Q: How does a binder hold a surface that is partly greasy and partly charged? This site, on a Bet v I/Major latex protein domain-containing protein from Cucurbitaceae, sets a largely nonpolar loop beside helices bearing glutamate and lysine.

The target sequence is: MKSMKGEVLLNLPAQKAWQMYRDNDVVSKINPELLSRAEYVQGDGGPGTLRLFKLGPAVSSYVEESVEKIEKVETGRSVSYDVVGGELRKMYDPYKVTFTFTPVEGKEKEMCTAQWKAEYEPLTPAIPPPDKARDAALQFLQSFDKFQLSY

The starting minibinder, of 77 residues, is: GKEMKGTFLIDEEELKVAKELFDFFLGDVPKERYNLILKKKGDGYILSFSYVETKSPDDSMARMFLNMLKINFKEIN

Backbone model:
């Protein structure tokens, strides 16, 4: 099992960032160039939920959609899922993602570290690591600051 | 439909990678749906790919293949 991760520092509390990520209406407004729609096609957001993302035009040549099975939820802190549909599933099996929002010690009401971590296995050795997915995820997380200032 | 295309300069080791990507993404796509040309140039090869979208499932496989070529190899023109 291979892994890749990245993180960004956000100027909002961890619980708020987590709530923004978890809210299908809010998450689709943060940066529509990267993520244009989110919905539950099965379930209500708990473990076992199937969440559909439609990606925006900045990344749609790489991935147009992602179907994610939620495996674990830590309220206000993290969510973990398996990608079970879309282009990433045609390149990697497994492809498991964890988003984690960690309060910054001493600044818990103002800041958090947002981490994206993927655990993956390429379906064939010629498929490279998912750097483009990481870059898109980090760019999306960085959009939280600008969005919350105008929200 | 919309044409997607790319031309790449590759060496012998990269040719092995290209064949693997081809088998994986295009192995089940009818050969009439795309143009894939390999020409020897010096110590390496020029690999040219093109595909015209037909609004079929083959479009996504061709797009993923071309994207993998662009990630793995030096694109020329």
């Amino acid at each position: 099992m291979k892994s890749m991760k990245g993180e960004v520092l956000l100027n909002l509390p961890a619980q708020k960032a987590w709530q923004m990520y978890r809210d299908n209406d809010v998450v689709s407004k943060i940066n529509p160039e990267l993520l244009s729609r989110a919905e539950y096609v099965q379930g209500d957001g708990g473990p076992g939920t199937l969440r559909l993302f439609k990606l925006g035009p900045a990344v749609s040549s790489y991935v147009e959609e992602s179907v994610e099975k939620i495996e674990k939820v830590e309220t206000g802190r993290s969510v973990s899922y398996d990608v079970v549909g879309g282009e990433l599933r045609k390149m990697y099996d497994p492809y498991k993602v964890t988003f984690t929002f960690t309060p910054v010690e001493g600044k818990e009401k103002e800041m958090c570290t947002a981490q994206w971590k993927a655990e993956y296995e390429p379906l064939t050795p010629a498929i490279p690591p998912p750097d483009k997915a990481r870059d898109a995820a980090l760019q999306f997380l960085q959009s939280f600051d600008k969005f919350q200032l105008s929200y | 439909g919309k044409e997607m295309k790319g031309t790449f300069l590759i060496d012998e080791e990269e040719l092995k990678v290209a064949k693997e990507l081809f088998d994986f993404f295009l192995g089940d796509v009818p050969k009439e749906r795309y143009n894939l040309i390999l020409k020897k140039k010096g110590d390496g090869y020029i690999l040219s790919f093109s595909y015209v979208e037909t609004k079929s499932p083959d479009d996504s496989m061709a797009r993923m293949f071309l994207n993998m070529l662009k990630i793995n190899f030096k694109e020329i023109n």

A: It has to cover nonpolar surface while leaving polar groups with partners or access to water. Every structure discussed here is a computed model, and every binding outcome is a prediction rather than a measurement.

Q: Each design is made from the best so far, the incumbent, and compared with it. In the binder's first helix, E20 hydrogen-bonds to target T124 and the backbone of A126, and rests against P125 and A126. What does E20Q do?

A: It is predicted to bind more weakly, so E20 stays. No reliable pose emerges, but swapping a carboxylate for a neutral amide may weaken those hydrogen bonds.

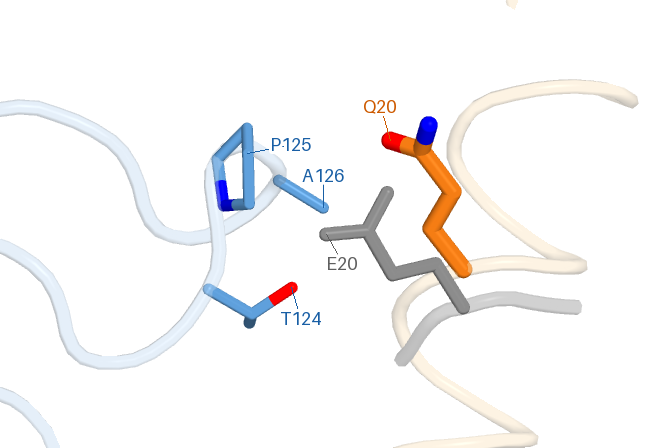
E20Q is shown near target T124, P125 and A126, with the old side chain gray, the new one orange and target residues blue. Dashes in these pictures mark polar contacts in a single prediction; the description keeps to bonds found in a majority of the models.

Q: In the second helix, binder S60 only grazes target K90. What about S60F?

A: The calculation strongly disfavors it. The ring's placement is uncertain, though it may need more room than this position offers.

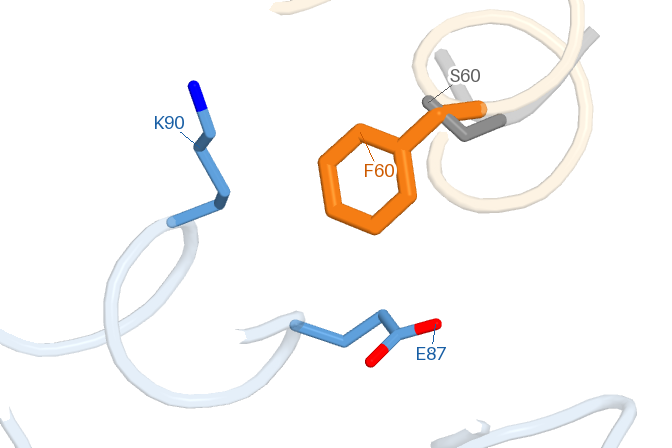
S60F is shown with target E87 and K90.

Q: One turn along, binder M64 lies against target E87 and K90. How does M64Y fare?

A: It scores far below the incumbent and has no dependable pose. A rigid ring may fit poorly where flexible methionine can bend.

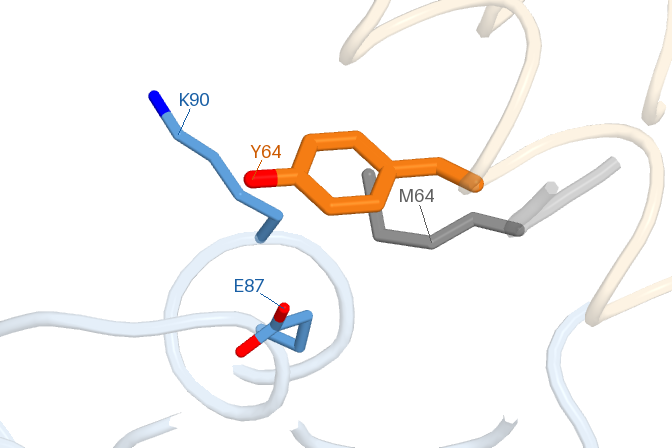
M64Y appears beside target E87 and K90.

Q: Suppose E20F comes with F24L. E20 bonds to the target loop, and F24, also in the first helix, covers target L123, T124 and I127.

A: That design is predicted to bind much more weakly. Its contacts are unresolved, and the cause could be the missing carboxylate, the smaller side chain at 24, or both.

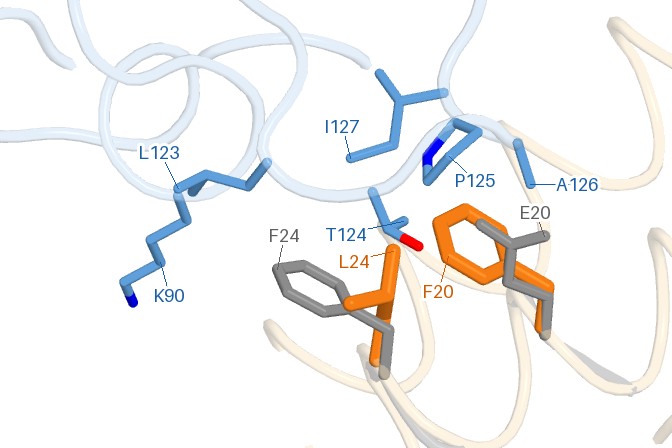
E20F and F24L are overlaid on the earlier pose, with target K90 and L123 through I127.

Q: Binder L21, in the first helix, touches target A126. What happens with L21F?

A: It falls far below the incumbent in the calculation. No trustworthy pose shows why, but phenylalanine may be the wrong shape beside this loop.

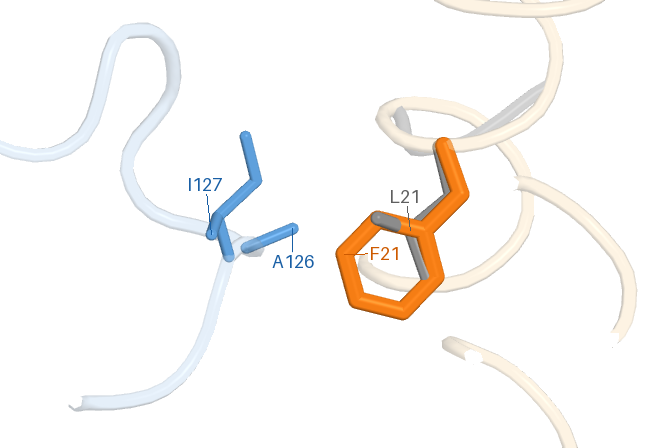
L21F is overlaid on the earlier pose near target A126 and I127.

Q: In the second helix, N67 hydrogen-bonds to target K132, while I71 contacts target P128 and K132. What of N67H with I71V?

A: The pair is strongly disfavored by the calculation, and its placement is unclear. Histidine could disturb the hydrogen bond and valine could leave a gap, but their effects cannot be separated.

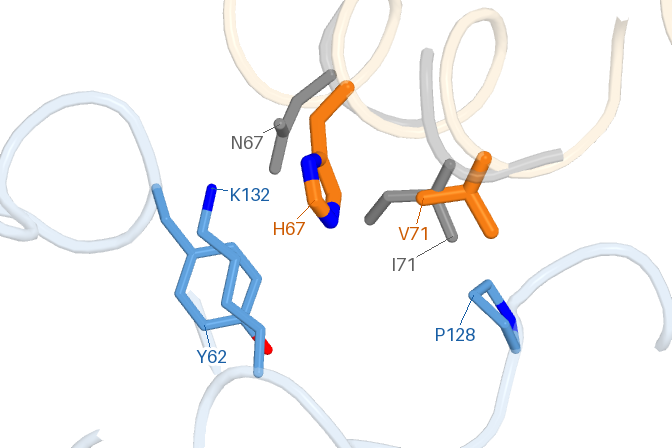
N67H and I71V are shown with target Y62, P128 and K132.

Q: And L21V, at the leucine that meets target A126?

A: Much weaker binding is predicted, with no settled pose. Since both a larger and a smaller hydrophobic residue lose, leucine's reach and shape probably matter.

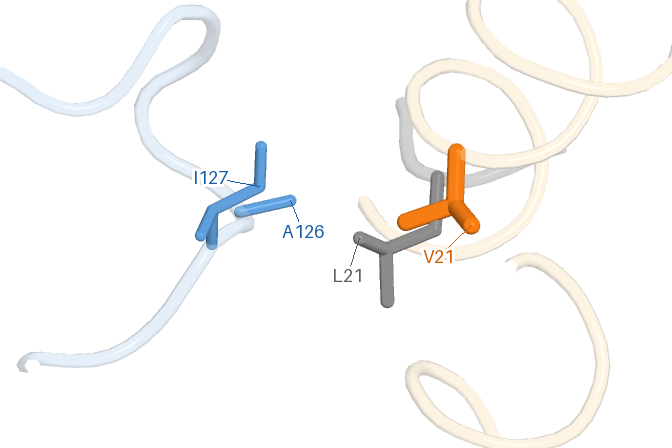
L21V appears with target A126 and I127.

Q: E20W puts an indole where glutamate bonds to target T124 and A126. How does it score?

A: Far below the incumbent. The geometry is uncertain, but tryptophan is bulky and cannot accept hydrogen bonds as a carboxylate does, which may explain the loss.

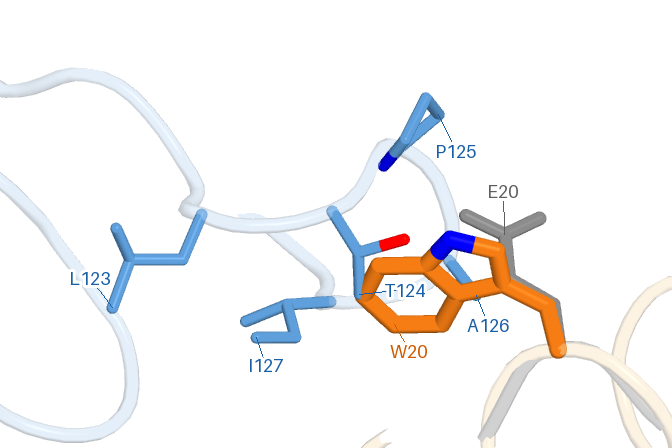
E20W is overlaid on the earlier pose beside target L123 through I127.

Q: What if E20I replaces those same hydrogen-bonding atoms with a branched hydrocarbon?

A: The design is predicted to bind far more weakly. Its contacts cannot be assigned, though nonpolar surface seems a poor replacement for glutamate's polar tip.

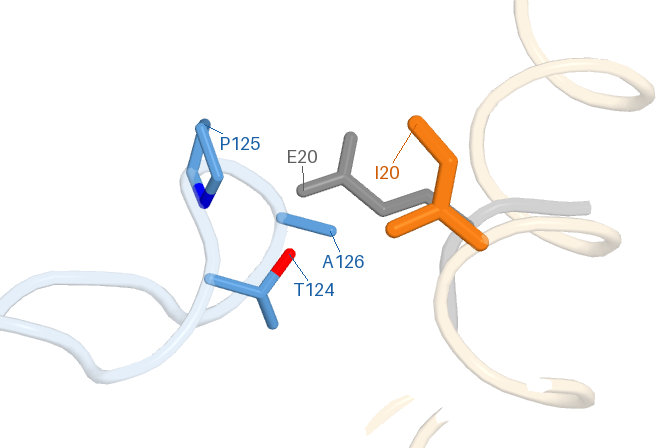
E20I is shown with target T124, P125 and A126.

Q: How about M64L, at the methionine lying against target E87 and K90?

A: It is predicted to bind more tightly and becomes the incumbent. L64 keeps those neighbors and also reaches target M91. Elsewhere, binder F25 now meets M91, and binder R63 gains a salt bridge to target E87. Leucine's compact branch may nest better among the carbon portions of these side chains, helping its neighbors settle.

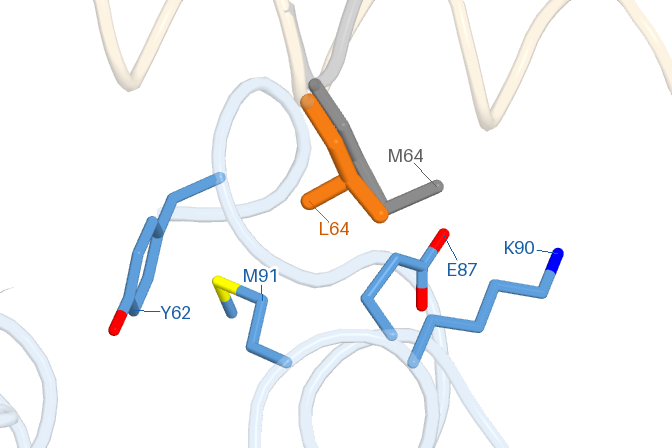
M64L appears among target Y62, E87, K90 and M91.

Q: With L64 now against target E87, K90 and M91, what does L64F do?

A: The calculation strongly disfavors it, so leucine stays. There is no reliable pose, but the similar result with tyrosine suggests that the aromatic ring itself fits badly.

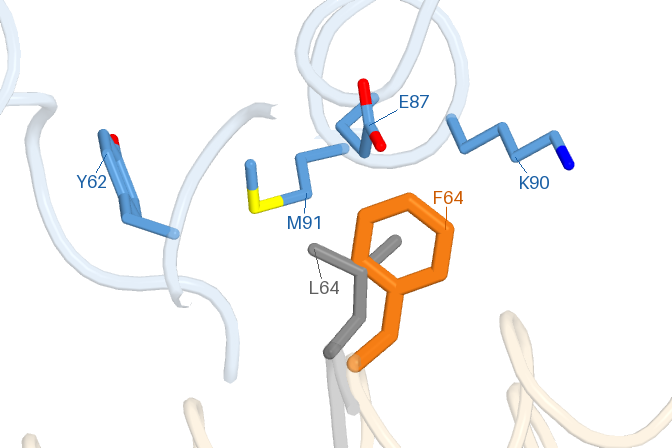
L64F appears among target Y62, E87, K90 and M91.

Q: E20N puts a shorter polar residue at the position bonding to target T124 and A126. What follows?

A: It scores far below the incumbent, with its placement unresolved. Asparagine gives up both charge and reach, so it may be unable to maintain those bonds.

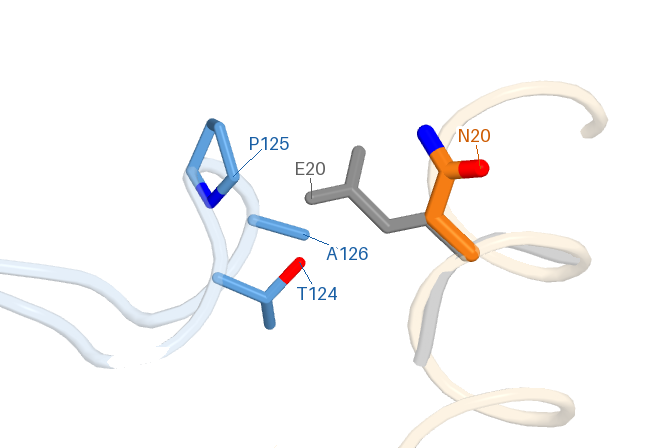
E20N is overlaid on the earlier pose near target T124, P125 and A126.

Q: Consider D59S with N72L, both in the second helix. D59 has no consistent target contact, and N72 just brushes target A126 and P128.

A: Much tighter binding is predicted, and both substitutions enter the incumbent. L72 sits against target P128, while S59 still has no regular partner. Binder L21 gains contact with target I127, and binder R63 packs against target E87. In exchange, binder S60 loses a hydrogen bond to target K90, and binder M68 leaves target I127. Covering proline's nonpolar ring with leucine is a plausible benefit, but D59S could act through charge or helix stability, so neither earns the credit alone.

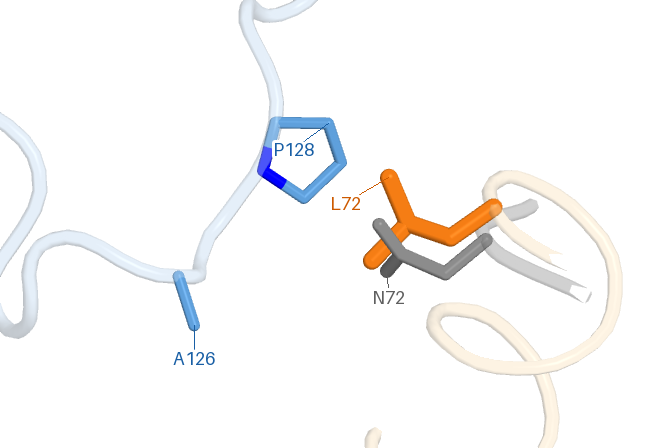
N72L is shown with target A126 and P128.

Q: What about E20R with M61R? E20 still bonds to target T124 and A126, and M61, in the binder's second helix, only skims target K90.

A: This design is predicted to bind much more weakly, and no clear pose results. Reversing the charge at 20 could break the loop bonds, and R61 could repel target K90. Either or both may be responsible.

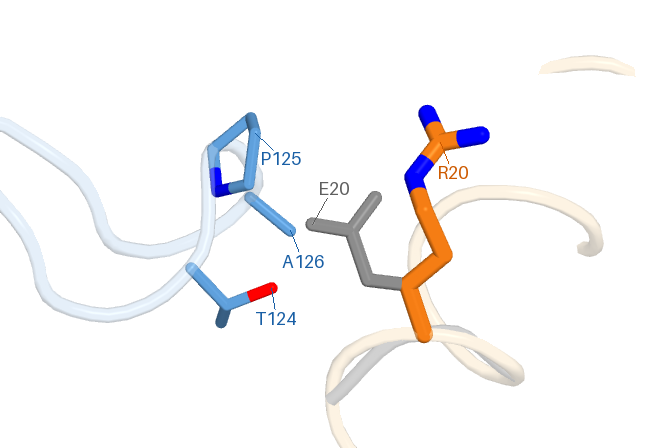
E20R is overlaid on the earlier pose with target T124, P125 and A126.

Q: Binder S60 makes only glancing contact with target K90. How does S60T compare?

A: It scores above the incumbent and is carried forward. T60 packs against K90, probably because its extra methyl group meets the lysine's carbon chain. Given the phenylalanine result, there seems to be room for only a small addition.

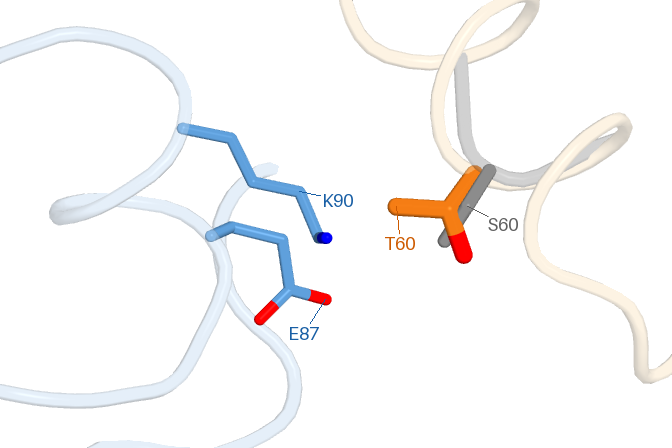
S60T appears beside target E87 and K90.

Q: Binder I71 rests on target P128 and K132. What does its isomer do in I71L?

A: It is disfavored by the calculation, so I71 stays. L71 keeps contact with K132 but loses P128, suggesting that isoleucine's branch near the backbone is better placed to meet the proline.

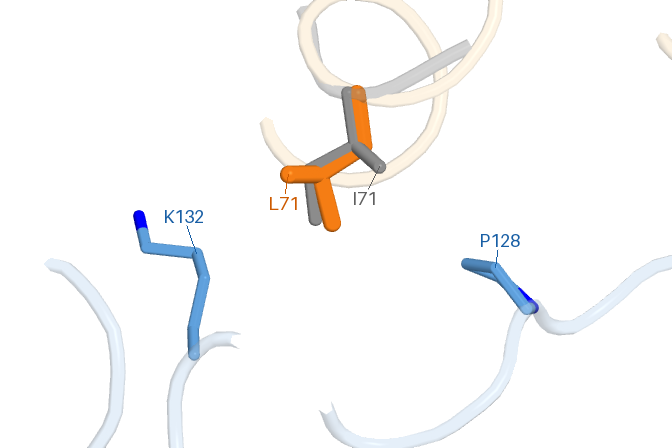
I71L is shown with target P128 and K132.

Q: And F24L alone, at the ring covering target L123, T124 and I127?

A: It is predicted to bind far more weakly, and F24 is kept. L24 still touches T124 and I127 but misses L123. Binder E20 also loses its bond to the backbone of target A126, and binder L21 and F25 both lose target I127. The ring therefore appears to help seat this whole stretch of helix against the loop.

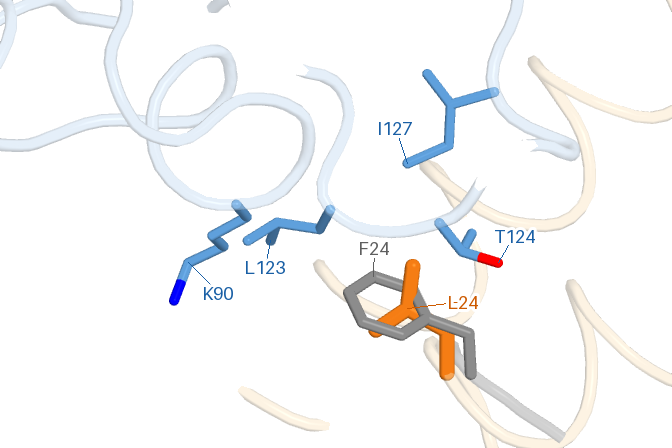
F24L appears with target K90, L123, T124 and I127.

Q: Which design is best overall?

A: The one carrying D59S, S60T, M64L and N72L. It is predicted to bind much more tightly than the start, and its interface is modeled with confidence.

Its sequence is: GKEMKGTFLIDEEELKVAKELFDFFLGDVPKERYNLILKKKGDGYILSFSYVETKSPDSTMARLFLNMLKILFKEIN

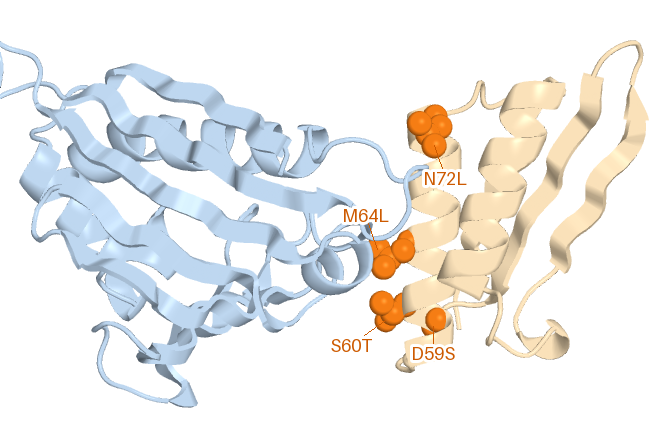
The whole final complex is shown with the target pale blue, the binder pale orange and side chains that differ from the start as orange spheres.

Q: What does this target want from a binder, then?

A: Along the target loop from L123 to P128, the predictions favor a polar anchor surrounded by closely fitted hydrophobic residues. The binder's first helix supplies glutamate at 20 for hydrogen bonds, leucine at 21 and phenylalanine at 24, with F25 spanning target M91 and I127. The second helix covers target P128 with M68, isoleucine at 71 and leucine at 72, although L72 is only assessed together with S59.

Against target E87, K90 and M91, the predictions favor compact side chains: threonine at binder position 60 and leucine at 64. Binder R63 forms salt bridges with target E64 and E87, and binder N67 bonds to the backbone of target S61. The roles of F25, R63, N67 and M68 rest on modeled contacts, since none is varied alone.

The calculations disfavor the aromatic rings tried at 21, 60 and 64, every replacement tried for E20, valine at 21, and leucine at 24 or 71. Even between similar hydrophobic residues, length and branching change the predicted fit.